# Editing a nanobody against an archaeal UPF0033 domain-containing protein

The target was an archaeal UPF0033 domain-containing protein, or possibly one domain of it, with this sequence: MGEGVHRRLNLLGFLCPIPVHETRRVLEGVEEGEIIEVICDDPETLHDIPALCDRLNVELRGVEEQSGEYRFLIANVKLEM

The starting binder was a nanobody (VHH) of 124 residues: EVQLVESGGGLVQPGGSLRLSCAASGFTFSWWAMSWVRQAPGKGLEWIGRIAIMGRTRYNPSLESLVTISRDNSKNTLYLQMNSLRAEDTATYYCARESFSHGSYEPLDSLGVWGQGTTVTVSS

Backbone model:
Amino acid sequence: MGEGVHRRLNLLGFLCPIPVHETRRVLEGVEEGEIIEVICDDPETLHDIPALCDRLNVELRGVEEQSGEYRFLIANVKLEM
Amino acid sequence: EVQLVESGGGLVQPGGSLRLSCAASGFTFSWWAMSWVRQAPGKGLEWIGRIAIMGRTRYNPSLESLVTISRDNSKNTLYLQMNSLRAEDTATYYCARESFSHGSYEPLDSLGVWGQGTTVTVSS
């Protein structure tokens, strides 16, 4: 069974490039199948986090926005091109 | 209201090809990974594959050579191209969106929004 481990990375209050750097560091340290949720309020992350996921070939499952906070659901599951 | 509406199903002969569409509304389509799932009569759900927001895909290994998933974010539309269809491909085909409430490695368990399905019948 491949149930993922949920980890939450709170990056509220940090500006570019810190959110993408910290997200990359965490993703490089997680195991296959692990799931992380990243929470940011810098609008540049709407570009930076999807681009990071594409570069690392990991699955960005969705983005939500509420009251200026952005939530990214990322699964460490490799994608095909 | 979040909606997914599949279309393009119908009767097709063995060996034929078919492209299914899924029209999305009520959410920011370009912010979500999307999946196709099918269910043959009397059988369980079978996950077909997923396409990420940047366009990369992952497929059920048993179907990988038969299907291609694509998306057009400017039209809020997800596609499933099927080739060399066989009688066992007869099924109701669903599109589905990921959900934050289901953080699971298992492909079916991560899906939280479903369309009503479109029926494909492969028969002479």

The site on the target centred on a strand running from Glu59 to Glu65, which mixed charged side chains, including Arg61, with the nonpolar Leu60 and Val63. Other strands supplied Ile35, Glu37 and Arg71 to Leu73. Leu46, Pro50 and Asp54 lay in helical structure, and loops, including both ends of the chain, completed the surface.

All structures and binding effects described here were computed, and it would take experiments to confirm them. Each step edited the parent, meaning the best design so far, in its binding loops CDR1, CDR2 or CDR3. Residues are numbered sequentially along each chain, not by an antibody scheme.

Step 1. With methionine in place of Ser104 and histidine in place of Glu106, both in CDR3, the modelled interface deteriorated. The edits exchanged a small hydroxyl side chain for a long nonpolar one and removed a negative charge. Neither the starting design nor the variant could be placed reliably on the target, so no contacts explained the result. The starting design remained the parent.

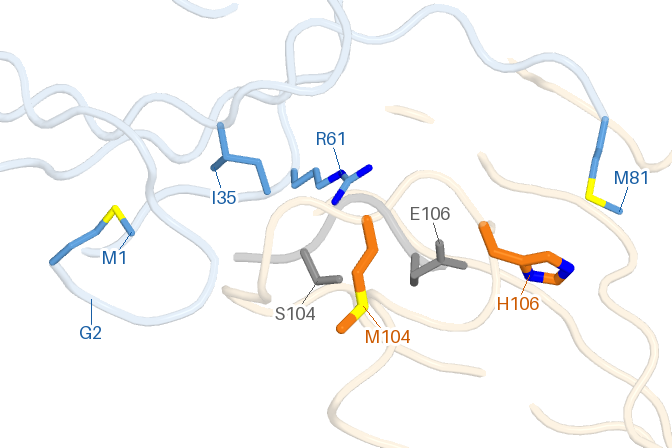
Methionine in place of Ser104 and histidine in place of Glu106, with old side chains gray, new ones orange, and target residues, including Ile35, Arg61 and Met81, blue. Dashes in these pictures mark polar contacts in a single prediction; the description keeps to bonds found in a majority of the models.

Step 2. Glutamine in place of Arg50 and leucine in place of Ile53, both in CDR2, left the modelled interface about the same. One edit removed a positive charge, and the other moved the branch point of a nonpolar side chain. The binder's position was uncertain before and after, so the step said little about what either residue could contribute. Neither edit was kept.

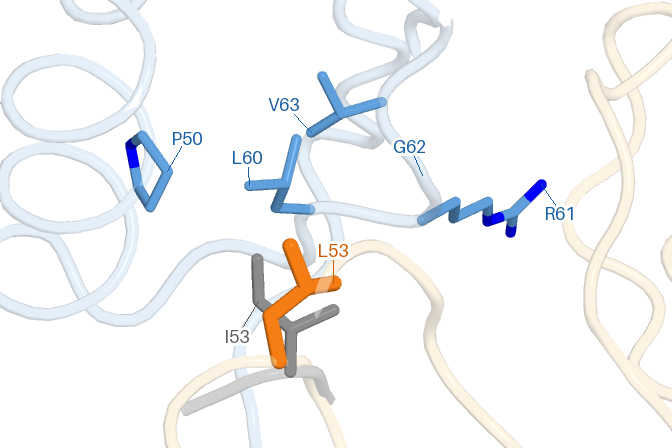
Leucine in place of Ile53, shown with the target's Pro50 and Leu60 to Val63.

Step 3. Phenylalanine in place of Ala52 in CDR2 was paired with glutamine in place of Glu98 in CDR3, and the modelled interface deteriorated. A methyl group became a bulky aromatic side chain, while an acid became an amide of similar size. With no dependable picture of either complex, the loss could not be traced to one edit, and both were dropped.

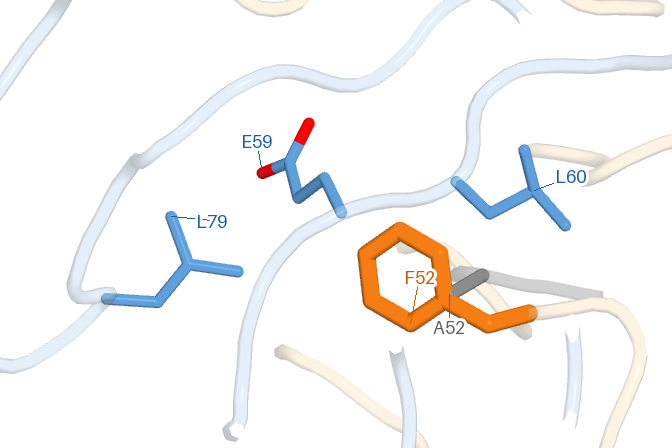
Phenylalanine in place of Ala52, shown with the target's Glu59, Leu60 and Leu79.

Step 4. Isoleucine in place of Arg56 in CDR2 made no appreciable difference to the modelled interface. The arginine's contacts were unknown because the parent had no settled position. The shorter, uncharged isoleucine only grazed Leu79 in the target's C-terminal tail. Two nonpolar side chains suit each other, but so light a touch probably buried little surface. Arg56 stayed.

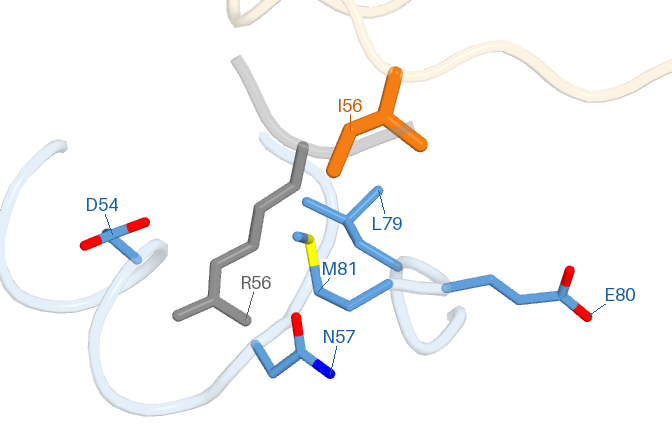
Isoleucine in place of Arg56, shown with the target's Asp54, Asn57 and Leu79 to Met81.

Step 5. With serine in place of Gly103 in CDR3, the modelled interface improved. Where the parent had lacked a reliable placement, the variant rested Ser103 against the target's Ile35 and Leu73. Glycine has no side chain and allows many backbone shapes, so serine may have both restrained the loop and offered a small surface to these nonpolar strand residues. This design became the parent.

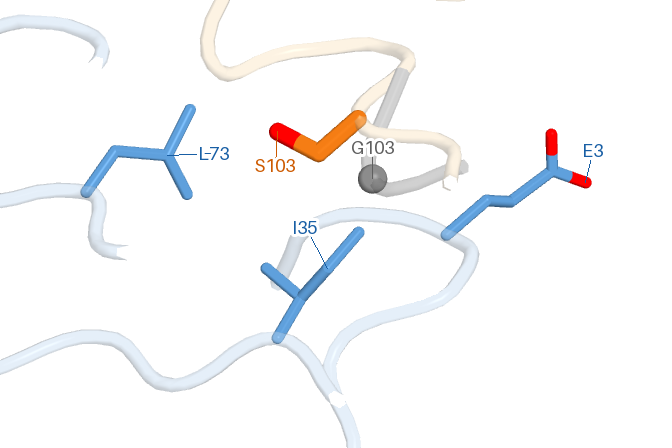
Serine in place of Gly103, shown with the target's Glu3, Ile35 and Leu73.

Step 6. Histidine in place of Phe100 and tryptophan in place of Ser110, both in CDR3, made the modelled interface deteriorate sharply. Phe100 had lain across two target strands, touching Gly62 to Glu64 and Arg71 to Leu73, while Ser110 had just brushed the target's Arg61. The variant could no longer be positioned with confidence. A smaller, more polar ring may have covered the strands poorly, or tryptophan may have lacked room, but this step could not separate the two. Both edits were discarded.

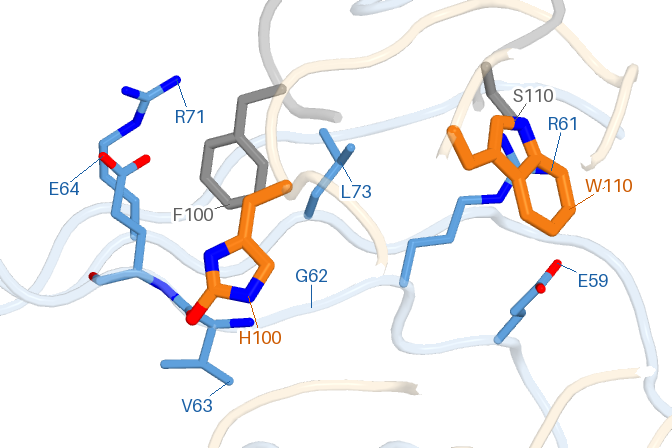
Histidine in place of Phe100 and tryptophan in place of Ser110, shown with target residues including Arg61, Glu64, Arg71 and Leu73.

Step 7. Tyrosine in place of Trp31 in CDR1 came with asparagine in place of Glu98 in CDR3, and the modelled interface improved. Like the tryptophan, Tyr31 lay against the target's Leu46 and Val63 and made a hydrogen bond between its backbone and that of Val63. It also hydrogen-bonded to the target's Glu65, which the tryptophan had merely touched. Asn98 stayed against the target's Arg61, as the glutamate had.

Contacts shifted elsewhere too. The binder's Trp32, Trp47 and Met54 now met the target's Arg61, Met81 and Pro50, respectively. The binder's Arg56 left the target's Leu79 and Met81, and the binder's Thr57 lost a backbone hydrogen bond with the target's Glu80. The gain may have reflected this broader resettling, and neither edit could be credited alone. Both were carried forward.

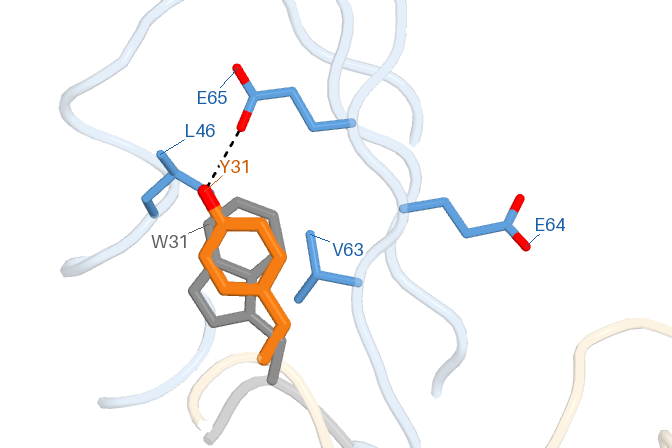
Tyrosine in place of Trp31, shown with the target's Leu46 and Val63 to Glu65.

Step 8. With tyrosine in place of Phe100 in CDR3, the modelled interface deteriorated severely. The phenylalanine had nestled among the target's Glu37, Glu64, Arg71, Phe72 and Leu73, whereas the variant had no trustworthy placement. Tyrosine adds only a hydroxyl at the tip of the ring, which suggested that this spot lacked either room for it or a well-placed hydrogen-bond partner. Phe100 was retained.

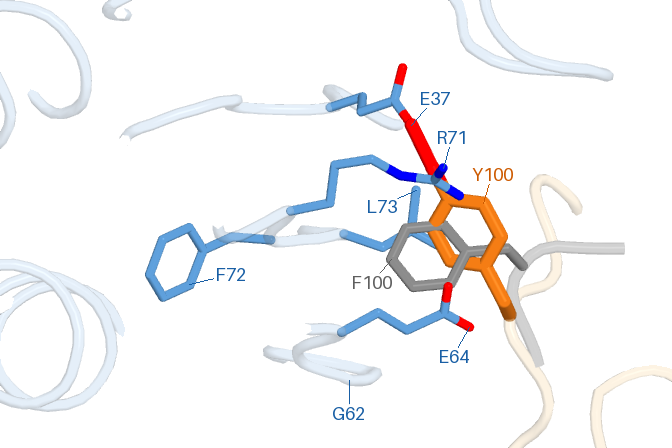
Tyrosine in place of Phe100, shown with target residues including Glu37, Glu64 and Arg71 to Leu73.

Step 9. Histidine in place of Arg56 in CDR2 caused a large deterioration of the modelled interface. In this parent, Arg56 formed a salt bridge with the target's helical Asp54. Histidine, shorter and mostly neutral, probably could not replace that pairing, and the binder's position became uncertain. Isoleucine had cost nothing here in step 4, but that earlier parent had no established salt bridge to lose. The edit was rejected.

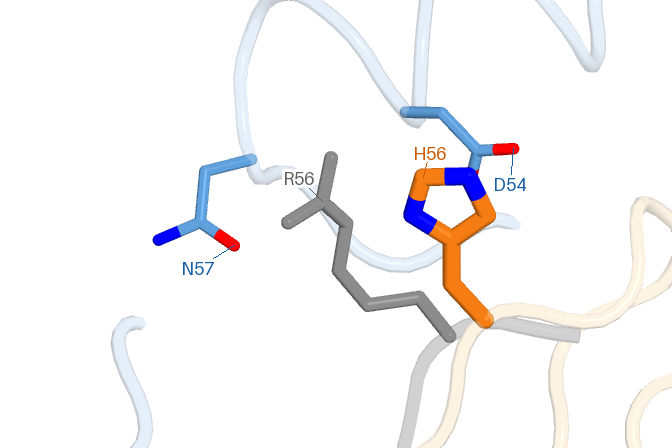
Histidine in place of Arg56, shown with the target's Asp54 and Asn57.

Step 10. Glycine in place of Ser103 restored the original CDR3 residue, and the modelled interface deteriorated. Ser103 had by now only skimmed the target's Ile35 and Arg61; glycine skimmed these as well as the target's Glu3 and Gly4. Farther away, the binder's Trp47 and Pro107 lost the target's Met81, and the binder's Met54 lost the target's Asp54. Together with step 5, this suggested that serine helped more by shaping the loop than through its own contacts. It stayed in the parent.

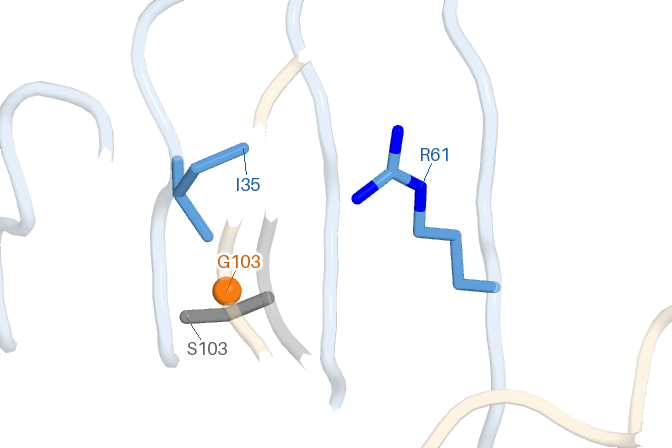
Glycine in place of Ser103, shown with the target's Ile35 and Arg61.

Step 11. When CDR3 carried tyrosine in place of Ser110, the modelled interface deteriorated greatly. The serine had made only glancing contact with the target's Arg61, yet the variant lost its well-defined position. As with tryptophan in step 6, a large ring may have crowded that arginine or distorted the loop. Light contact did not mean that a residue was free to change, and Ser110 was kept.

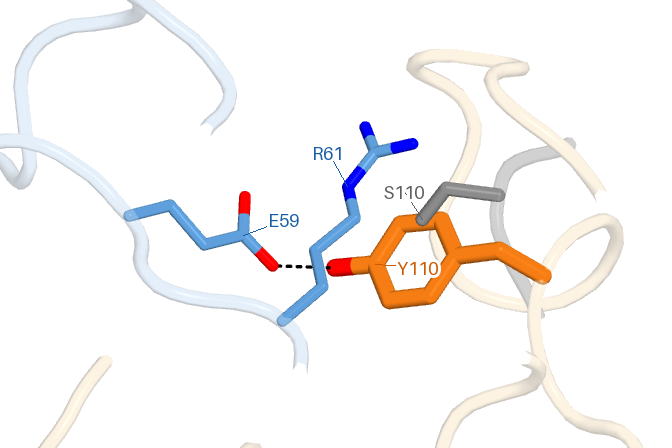
Tyrosine in place of Ser110, shown with the target's Glu59 and Arg61.

Step 12. Serine in place of Pro107 in CDR3 made the modelled interface deteriorate steeply. Pro107 had leaned on the target's terminal Met81, and no reliable complex emerged for the variant. That contact alone seemed too modest to explain the loss. Because proline's ring restricts the backbone, a loosened CDR3 was a plausible cause. The parent was unchanged.

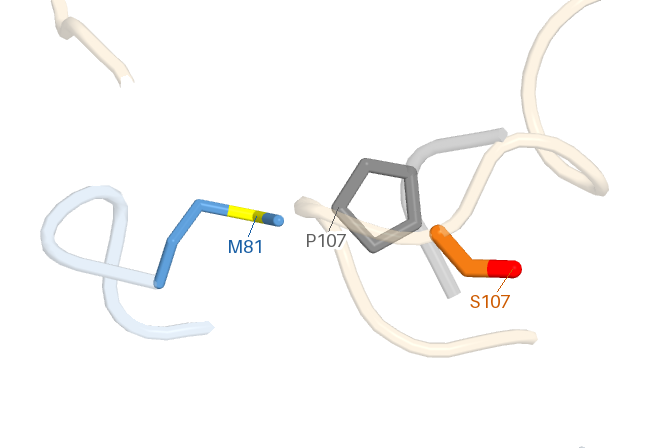
Serine in place of Pro107, overlaid on the parent's pose and shown with the target's Met81.

Step 13. With glutamate in place of Ala33 in CDR1, the modelled interface improved. Glu33 preserved the alanine's packing and backbone hydrogen bond with the target's Arg61, and its longer side chain also reached the target's Glu59. This brought two negative charges close together, normally a penalty. The added packing may have outweighed it, perhaps helped by the positive charges of the target's Arg61 and the binder's Arg50. The binder's Arg58 and Pro107 stopped packing against the target's Leu79 and Met81, respectively. Glu33 was carried forward.

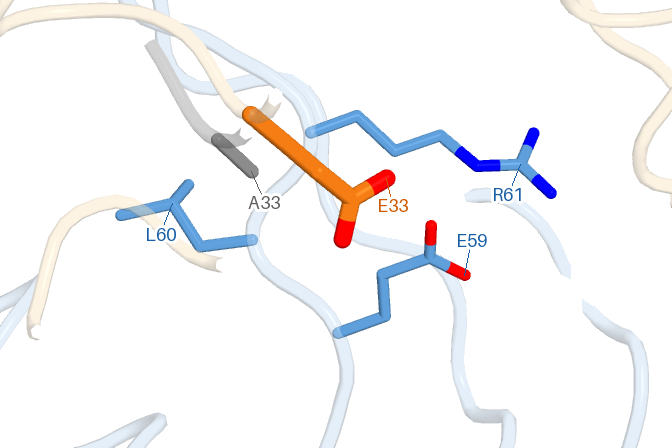
Glutamate in place of Ala33, shown with the target's Glu59, Leu60 and Arg61.

Step 14. Phenylalanine in place of Arg58 in CDR2 brought a severe deterioration of the modelled interface. The arginine had only brushed the target's Lys78, Leu79 and Glu80, and the variant could not be placed dependably. Those faint contacts did not explain so large an effect, although a rigid nonpolar ring may have been ill suited to this charged tail. Arg58 remained.

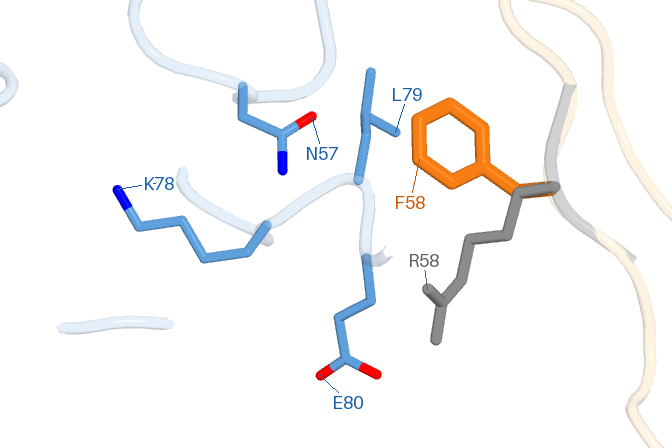
Phenylalanine in place of Arg58, overlaid on the parent's pose and shown with the target's Asn57 and Lys78 to Glu80.

Step 15. With lysine in place of His102 and asparagine in place of Glu106, both in CDR3, the modelled interface held about level. Neither histidine nor lysine had a lasting contact with the target, and Asn106 gave up only the glutamate's faint touch on the target's Met1 and Gly2. Both positions appeared peripheral enough to tolerate a change of charge. The edits were not adopted.

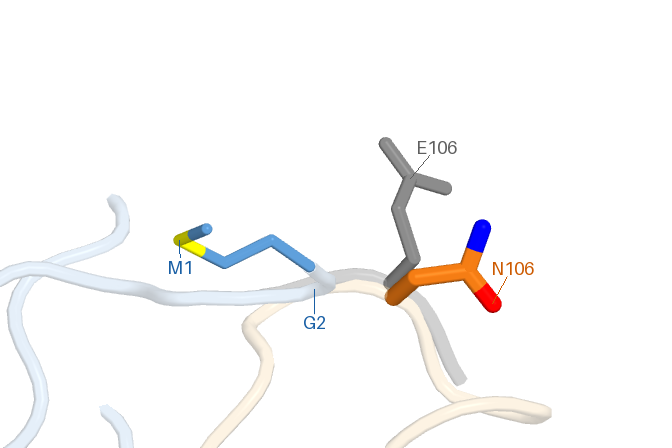
Asparagine in place of Glu106, shown with the target's Met1 and Gly2.

Step 16. Phenylalanine in place of Tyr31 in CDR1 left the modelled interface essentially unchanged. Removing the hydroxyl removed the hydrogen bond to the target's Glu65, but the ring still lay against the target's Leu46 and Val63, and the backbone bond to Val63 survived. The Glu65 bond therefore seemed dispensable, and an unlikely sole explanation for step 7. The parent kept Tyr31.

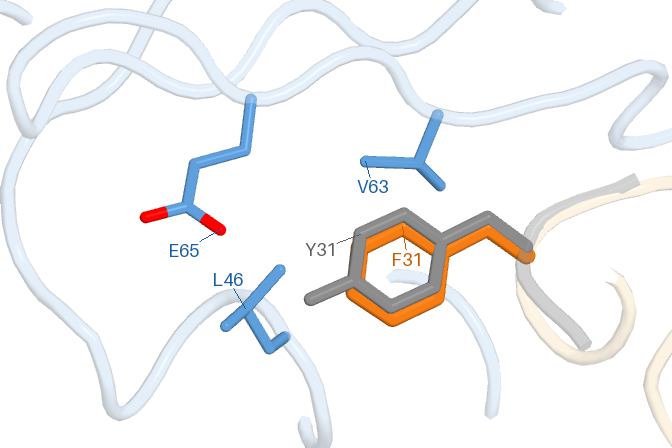
Phenylalanine in place of Tyr31, shown with the target's Leu46, Val63 and Glu65.

Step 17. Serine in place of Tyr105 and asparagine in place of Glu106, both in CDR3, had little effect on the modelled interface. Tyr105 had touched the target's Gly2, Gly33 and Val77 and hydrogen-bonded through its backbone to the target's Arg61. Ser105 retained only the Gly33 contact, and Asn106 again lost touch with the target's N-terminus. The binder's Arg58 regained its packing against the target's Leu79, so either that compensated or the lost contacts had mattered little. Neither edit was kept.

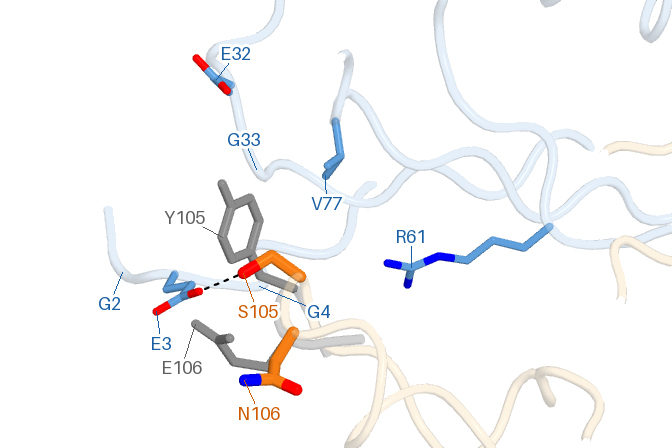
Serine in place of Tyr105 and asparagine in place of Glu106, shown with target residues including Gly2, Gly33, Arg61 and Val77.

The best design overall was the parent from step 13, which differed from the start by Tyr31, Glu33, Asn98 and Ser103. Its modelled interface had improved greatly, although confidence in that interface was only moderate.

Its sequence was: EVQLVESGGGLVQPGGSLRLSCAASGFTFSYWEMSWVRQAPGKGLEWIGRIAIMGRTRYNPSLESLVTISRDNSKNTLYLQMNSLRAEDTATYYCARNSFSHSSYEPLDSLGVWGQGTTVTVSS

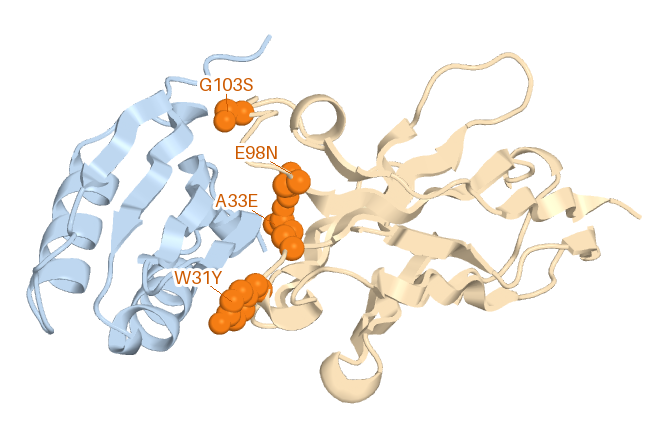
The whole final complex, with the target pale blue, the binder pale orange and the side chains that differ from the start as orange spheres.

The predictions favored a binder whose CDR1 lay along the target's central strand, with backbone hydrogen bonds from binder positions 31 and 33 to the target's Val63 and Arg61, and the binder's Trp32 packed alongside. Position 31 did about equally well with tyrosine or phenylalanine, and position 33 did better with glutamate than alanine. In CDR2, the favored design paired Arg56 with the target's Asp54 and Arg50 with its Glu59, though only the first salt bridge was tested in a well-placed parent. The binder's nonpolar Ile53 and Met54 covered the target's Leu60 and Pro50.

In CDR3, the predictions favored an unsubstituted phenylalanine ring at 100, serine over glycine at 103, proline at 107 and a small serine at 110. Asparagine at 98, against the target's Arg61, was supported only as part of a pair. Binder positions 102, 105 and 106 tolerated some polar replacements. The edits most clearly to avoid were tyrosine at 100, histidine at 56, phenylalanine at 58, serine at 107 and a bulky aromatic ring at 110.